Designing a minibinder against a bacterial nitroreductase domain-containing protein

The target is a nitroreductase domain-containing protein from bacteria.

Target sequence: MPLIVAVQDPATVRQLSHMNAQVIGNDSDPYYGAPTVLVILAERSRRTYLLDGAAVMTTLVNAAHAVGLGSCWIHRAKEMFESEEGKALLQKWGIEGDYEGIGQVILGYPAGPAPEPAPRKENYVIRV

Starting binder sequence: SEAERRQRRMSAALEVIFAIAKLDYARLHGLSPDEADLRVIYVSASGERIGDYEASPETMAEVLEALRQ

Co-folded model of the target and the binder:
């Protein structure tokens, strides 16, 4: 079944950001300074675990919008938690079983006044 | 302070977000709200599990009513 890990500690957020960027050999912050990261994991023993995890991701994004928070789906969770550092984190969190990283949802505080339209090189369209 | 106000707002928002997630999960699997087994955990600065999220019956009822609107 899916499991959500809510991370609000700045040091742990930075650790996760670094792990995510390392999947592609990058030094950028893929979380864009977001203060809160939700990590979605699902147990591979469930035949529908990928679909169940994706459904939870979608619900979290929609719920964030409903309460006035900015959110974005962040990819590469599978690779993060296949790494040795990722496995050590799951162990440290007391997460037992064969869990796969499904994705992450970053949450930000609402922006101030409505922003100017940015040049739309990329809109963040969240995909599972 | 303003930082404290933002943190309280985020914490309150997370409580609602997780209640919605549990209710939606329950619906997808044909479960009652009390049977929903979607877990949410919080982690500490040392990376230890602080505890599990547990929505109050009042929060769950309020979210259920809002979703029926």
């Amino acid at each position: 079944m899916p499991l959500i890990v809510a991370v609000q500690d700045p040091a742990t957020v930075r650790q996760l950001s670094h792990m995510n960027a390392q999947v592609i050999g990058n030094d950028s912050d893929p979380y864009y300074g977001a203060p809160t990261v939700l990590v979605i994991l699902a147990e591979r023993s469930r035949r529908t675990y990928l679909l169940d995890g994706a459904a939870v991701m979608t619900t979290l994004v929609n719920a964030a919008h409903a309460v006035g928070l900015g959110s974005c789906w962040i990819h590469r969770a599978k690779e993060m938690f296949e790494s040795e550092e990722g496995k050590a984190l799951l162990q440290k969190w007391g997460i037992e079983g064969d869990y796969e990283g499904i994705g992450q949802v970053i949450l930000g505080y609402p922006a101030g006044p409505a922003p100017e339209p940015a040049p739309r090189k990329e809109n963040y369209v969240i995909r599972v | 302070s303003e930082a404290e106000r933002r943190q309280r707002r985020m914490s309150a928002a997370l409580e609602v977000i997780f209640a919605i997630a549990k209710l939606d999960y329950a619906r997808l699997h044909g479960l009652s709200p009390d049977e929903a087994d979607l877990r949410v955990i919080y982690v500490s600065a040392s990376g230890e599990r602080i505890g599990d999220y547990e929505a109050s019956p009042e929060t769950m009822a309020e979210v259920l009513e809002a979703l029926r609107q």

All structures and effects described here come from computation, and none has been measured by experiment.

1. The first variant carries L28S, replacing a leucine in the binder's first helix that grazes target A55. The substitution is predicted to leave an equally good binder, so the starting design remains the running best. Serine holds no steady contact, while binder H29 gains a hydrogen bond to target D52. The leucine probably contributes little.

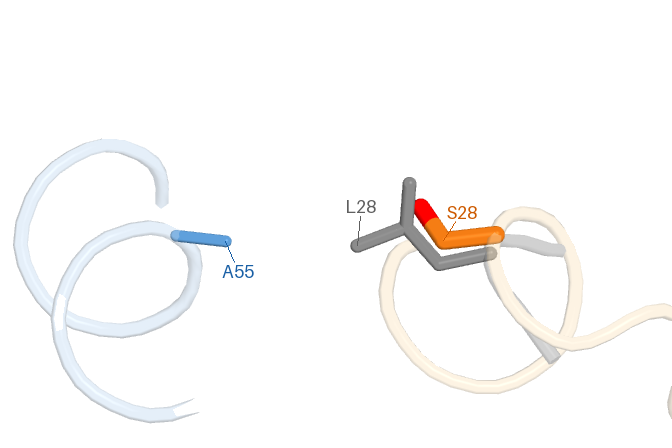
L28S beside target A55, with the old side chain gray, the new one orange and target residues blue. Here and below, any dashes link polar atoms that lie close in one sampled model; some don't hold up in repeat predictions, and the text doesn't count them.

2. F18Y adds a hydroxyl to a first-helix phenylalanine that rests against target A6, L38 and L60. Under this substitution, predicted affinity moves downward. Tyrosine only brushes target A6 and L38 and loses L60. This nonpolar patch probably accommodates the hydroxyl poorly, since burying a polar group without a partner is costly.

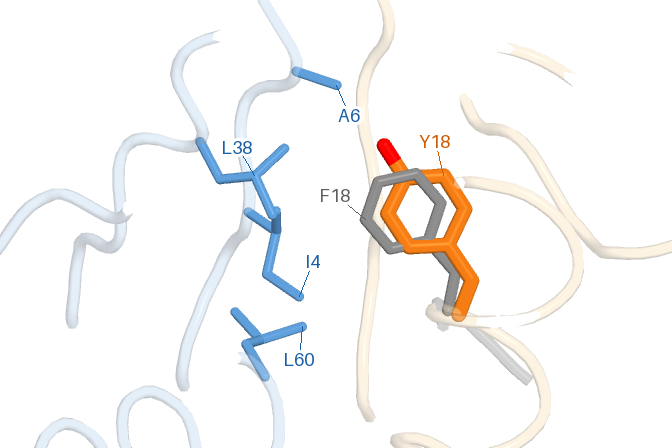
F18Y with target I4, A6, L38 and L60.

3. Q7W replaces a first-helix glutamine lightly touching target Q8 and Y109, and G47E replaces a second-strand glycine whose backbone hydrogen-bonds to target W93. Put simply, the pair is expected to make the binder stick just as before. Tryptophan lies against target Q8, but glutamate has no lasting contact. A gain may offset a loss, though neither is tested separately.

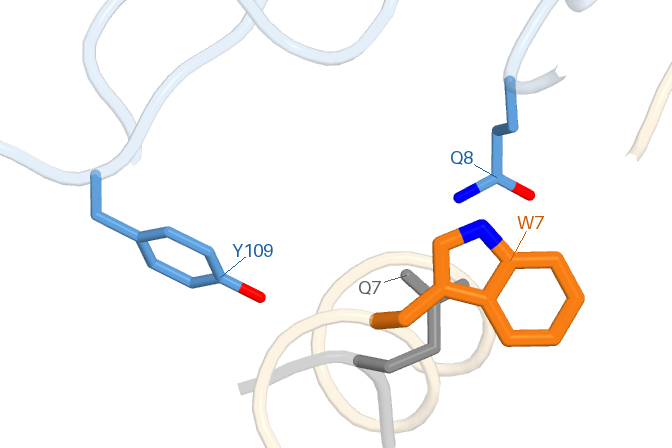
Q7W with target Q8 and Y109.

4. R9L changes a first-helix arginine that skims target V67, G68 and P110, while T59S changes a second-helix threonine with no steady target contact. Together they leave predicted binding about as good as before. Leucine just reaches target Y109 and serine stays unengaged, suggesting that neither binder position bears much load.

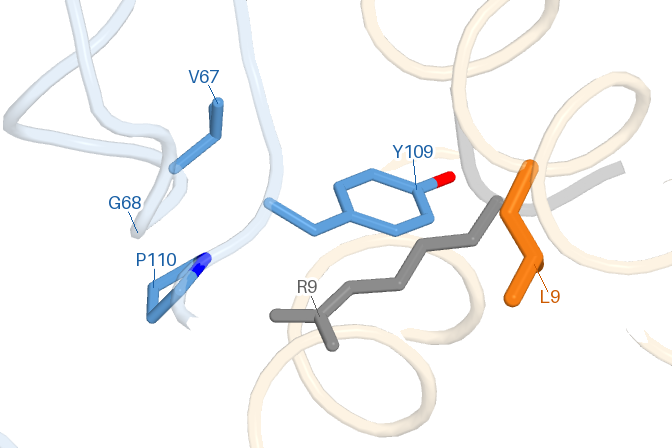
R9L with target V67, G68, Y109 and P110.

5. R9V replaces the same arginine, loosely associated with target V67, G68 and P110, with a short branched side chain. The computed affinity hardly moves. Valine makes no persistent contact, which supports the view that the arginine's glancing contacts are dispensable.

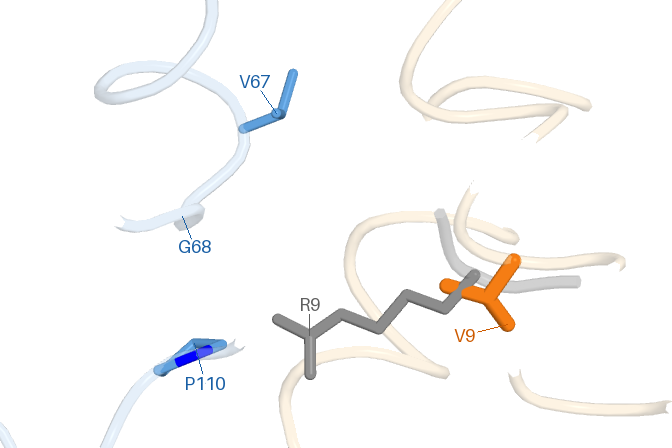
R9V with target V67, G68 and P110.

6. A13L enlarges a first-helix alanine seated against target V67 and L69. The modelled binder sticks about as tightly as before. Leucine meets the same target residues, so there seems to be room for a larger side chain but little reward for it.

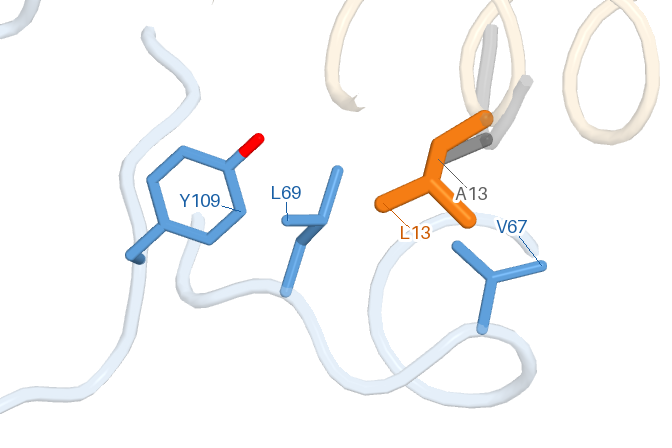
A13L with target V67, L69 and Y109.

7. A45P replaces an alanine that contacts target D9 from the loop between the binder's strands. It leaves a far stronger predicted binder, which becomes the running best. Proline settles against target Q8, binder Q7 gains a hydrogen bond to that residue, and binder R39 and I41 reach target L3. Some contacts lapse, including the hydrogen bond from binder S46 to target K92. Proline restricts backbone rotation and may hold the loop in a shape that seats the adjoining strand better.

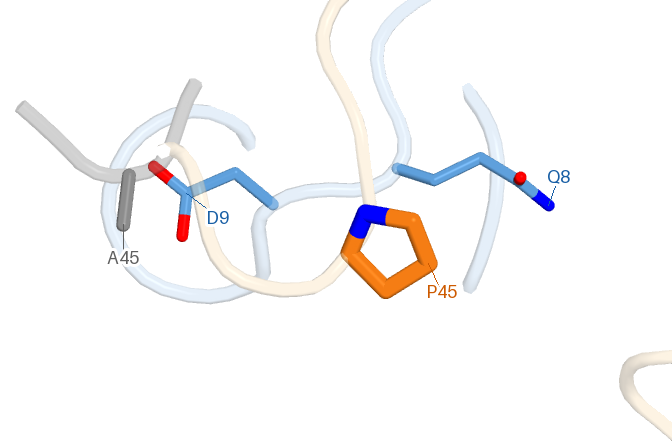
A45P with target Q8 and D9, the old binder superimposed on the new pose.

8. With A45P in place, R39F changes a loop arginine that touches target L3 and forms a backbone hydrogen bond with target I4. Predicted affinity falls. Phenylalanine keeps the backbone bond but lies against target M1 instead of L3, and binder Q7 and Y42 lose their hydrogen bonds to target Q8. The ring may shift the binder enough to disturb contacts farther along the strand.

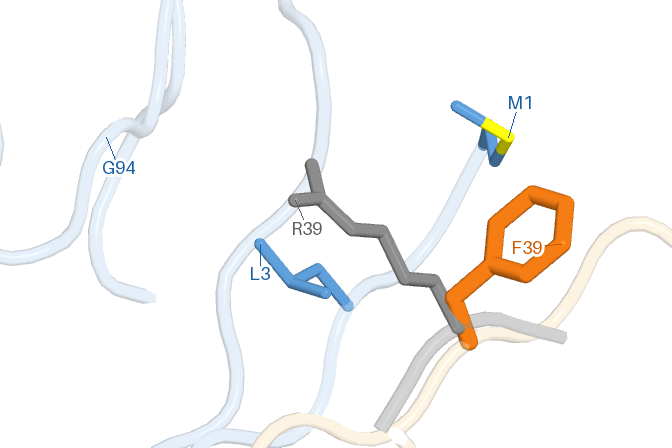
R39F with target M1, L3 and G94.

9. S11P replaces a first-helix serine in slight contact with target Q8. Put simply, it is predicted to make the binder stick less tightly. Proline has no steady contact, and the hydrogen bond from binder Q7 to target Q8 disappears. Lacking the amide hydrogen needed within a helix, proline probably distorts this segment.

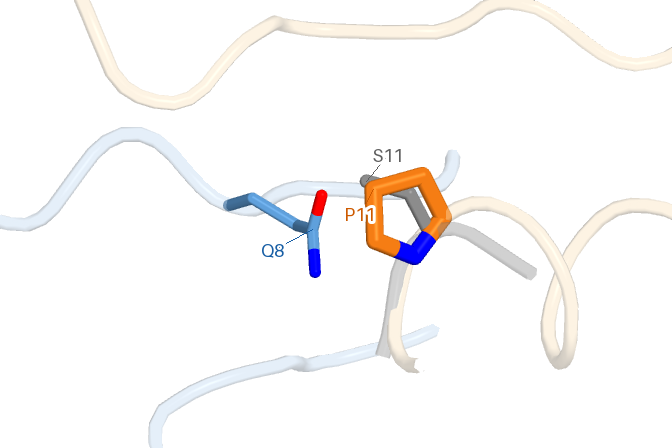
S11P with target Q8.

10. A55P alters a binder loop alanine that has no regular contact with the target. The result is a stronger predicted binder, and the running best now carries A45P and A55P. The new proline also stays clear of the target, although binder M10 regains contact with target T36. Local contacts do not explain the gain, and stiffening of the loop is only one possibility.

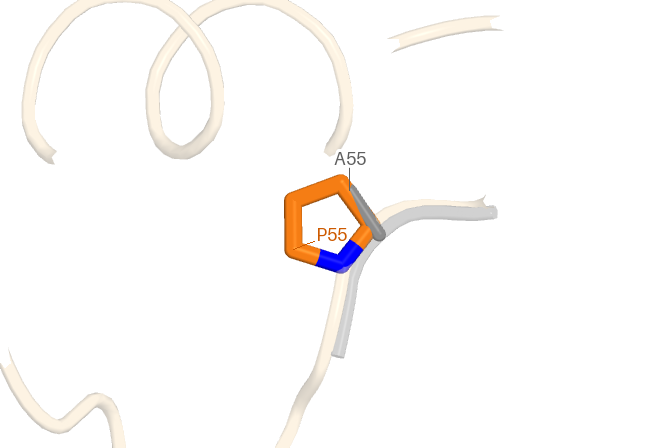
A55P, with no target residue near enough to be drawn.

11. S11D places a negative charge where the binder's serine grazes target Q8. Under S11D, computed affinity stays about level, and the running best is unchanged. Aspartate touches target Q8 just as lightly, while binder L14 loses its contact there. Unlike proline, aspartate retains the amide hydrogen, which may explain why the helix tolerates it.

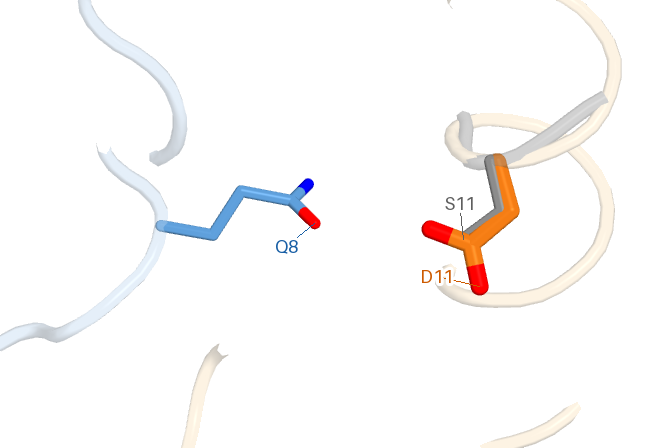
S11D with target Q8.

12. F18Y and I20V together change the first-helix phenylalanine, now against target I4, A6 and L38, and an isoleucine against target A63. This variant is expected to hold the target less tightly. Valine preserves the contact with target A63, but tyrosine retains only A6. Variant 2 makes the hydroxyl the likelier cause, though a contribution from I20V cannot be excluded.

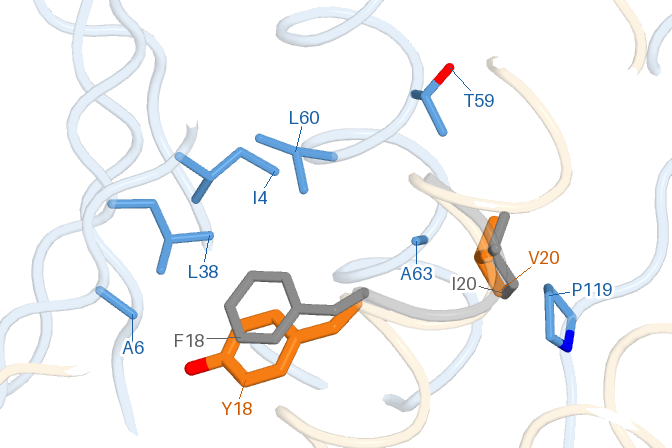
F18Y and I20V with target residues including I4, A6, L38 and A63.

13. A13R puts a long, charged side chain in place of the binder alanine beside target V67 and L69. It leaves an equally good binder by prediction. Arginine keeps those contacts and hydrogen-bonds to the backbone of target V67, while binder M10 loses target T36 and L107. The added bond may be offset by these losses or by the cost of ordering a flexible side chain.

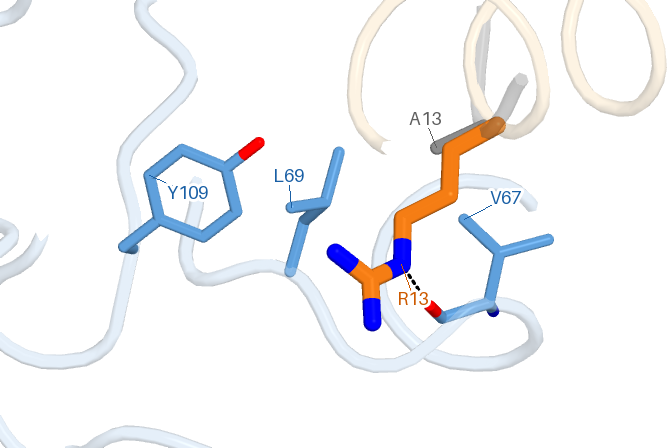
A13R with target V67, L69 and Y109.

14. I20T makes the binder residue facing target A63 smaller and more polar. Modelled affinity is essentially unmoved. Threonine still meets target A63, suggesting that this contact does not need the full bulk of isoleucine.

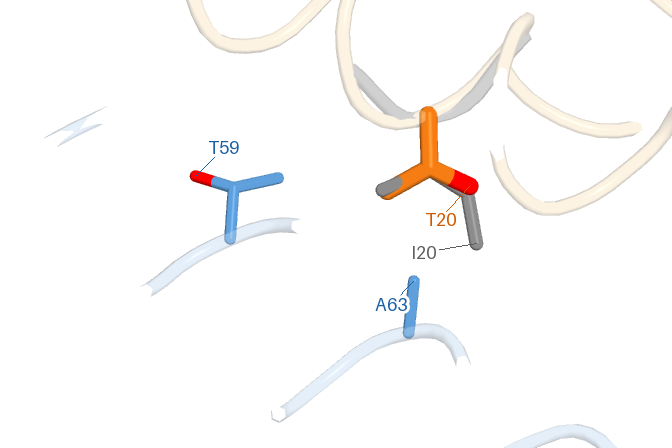
I20T with target T59 and A63.

15. R39M replaces the loop arginine that touches target L3 and pairs with the backbone of I4, and I50W replaces a second-strand isoleucine against target K92 and W93. The pair is predicted to loosen the binder's grip. Both new residues keep their predecessors' partners, while binder F18 gains target L60 and binder M10 loses target T36. These contacts offer no clear explanation, and neither substitution can be blamed alone.

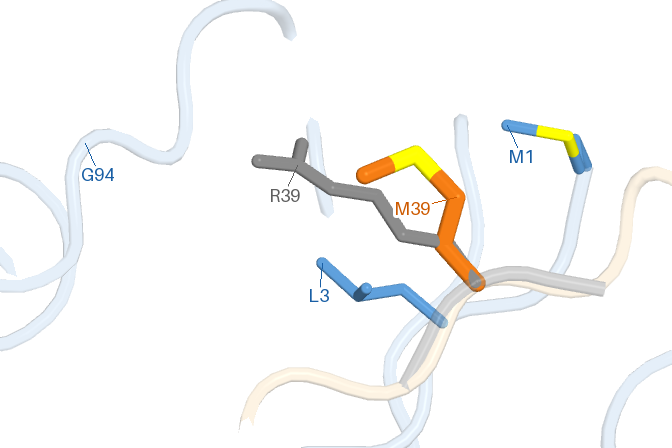
R39M with target M1, L3 and G94.

16. F18M exchanges the binder's aromatic ring, lying against target I4, A6 and L38, for a flexible nonpolar chain. The computed result is a binder about as good as the running best. Methionine contacts target I4 and L38, and binder L14 takes up target A6. Together with the tyrosine variants, this suggests that the patch needs hydrophobicity more than aromaticity.

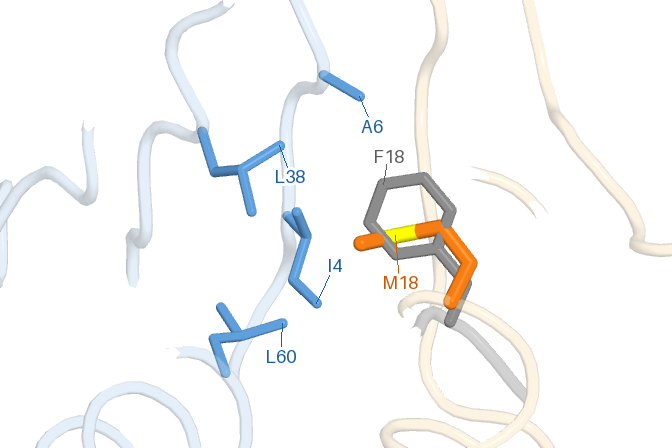
F18M with target I4, A6, L38 and L60.

17. S11D returns at the serine near target Q8, joined by R49I at a second-strand arginine that has no steady contact in the running best. Predicted affinity moves upward, and both substitutions are carried forward. Aspartate still only grazes target Q8, whereas isoleucine rests against target K92. Binder I41 and Y42 gain target W93 and A6 respectively, although binder M10 loses T36, L107 and Y109 on the target. Because S11D alone changes little in variant 11, R49I is the likely source of the gain, perhaps through contact with the hydrocarbon part of the lysine.

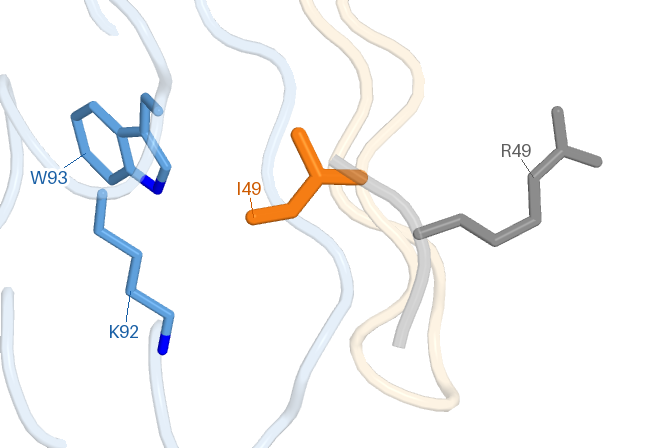
R49I with target K92 and W93.

18. V43Y enlarges a first-strand valine that touches target V7 and forms backbone hydrogen bonds with target A6 and Q8. Put simply, the modelled binder sticks less tightly. Tyrosine keeps these interactions and reaches target T12 and W93, but binder I41, Y42 and I49 lose their packing against target W93, Q8 and K92 respectively. The large ring probably makes its contacts at its neighbours' expense.

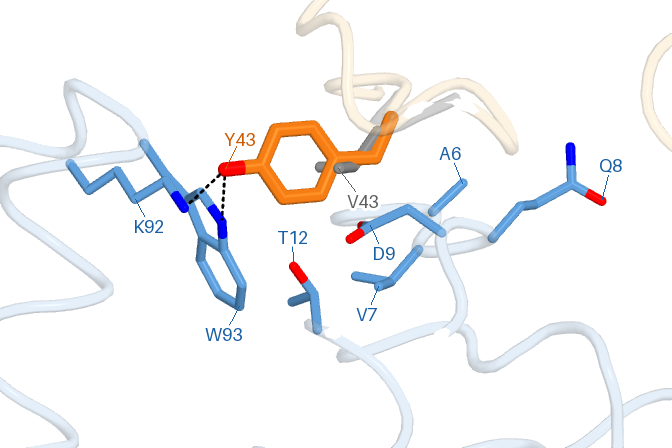
V43Y with target residues including V7, T12, K92 and W93.

19. E2R reverses the charge of a first-helix glutamate with no steady target contact, and R9M replaces the arginine that now lies against target P110 and V128. They leave an equally good predicted binder, and the running best stands. The new arginine finds no partner, and methionine keeps only target P110. As with leucine and valine, binder position 9 appears tolerant of change.

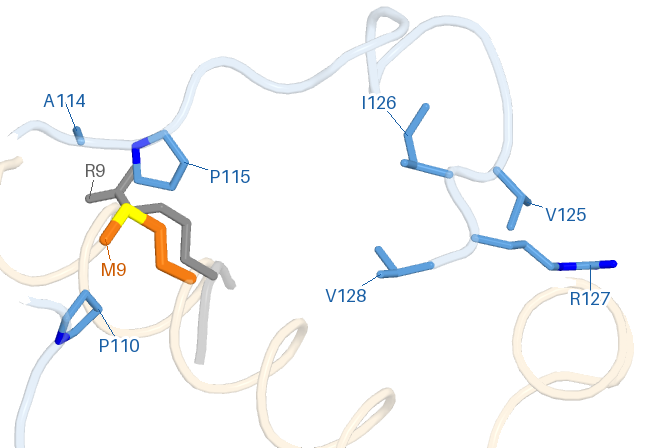
R9M with nearby target residues, including P110 and V128.

The best design overall is variant 17, which carries S11D, A45P, R49I and A55P. It is predicted to bind far better than the starting design, and its interface is modelled with confidence.

Final binder sequence: SEAERRQRRMDAALEVIFAIAKLDYARLHGLSPDEADLRVIYVSPSGEIIGDYEPSPETMAEVLEALRQ

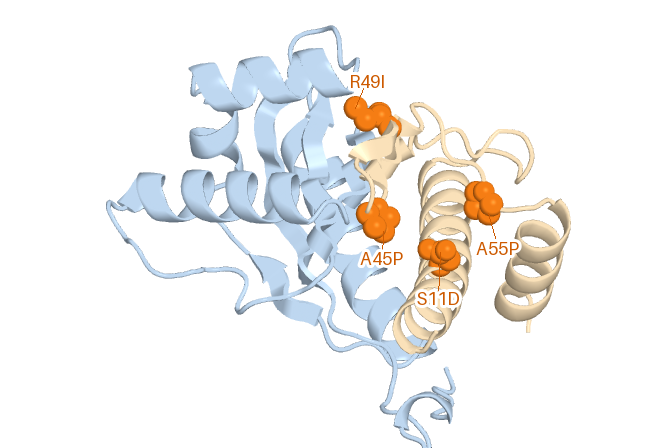
The final complex, with the target pale blue, the binder pale orange and the side chains that differ from the start shown as orange spheres.

For this target, the predictions favor a binder that pairs a strand with the target's N-terminal segment and lays a helix across the neighbouring nonpolar surface. Binder R39, I41, V43 and S44 supply backbone hydrogen bonds along target I4, A6, Q8 and D9, while binder Q7 and Y42 hydrogen-bond to target Q8. On the helix, binder position 18 favors phenylalanine or methionine near target A6 and L38. Nonpolar binder residues M10, V16, I17 and I20 cover target A63, A64, V67 and L69, and binder D24 adds a hydrogen bond to target T59.

The predictions also favor proline at binder loop positions 45 and 55, especially 45, a compact valine at 43, and probably isoleucine at 49 against target K92. Binder positions 9, 13, 20 and 28 accept other side chains without evident benefit. The changes to avoid on these predictions are tyrosine at 18 or 43, proline within the helix at 11, and phenylalanine at 39, where arginine remains the best-supported choice.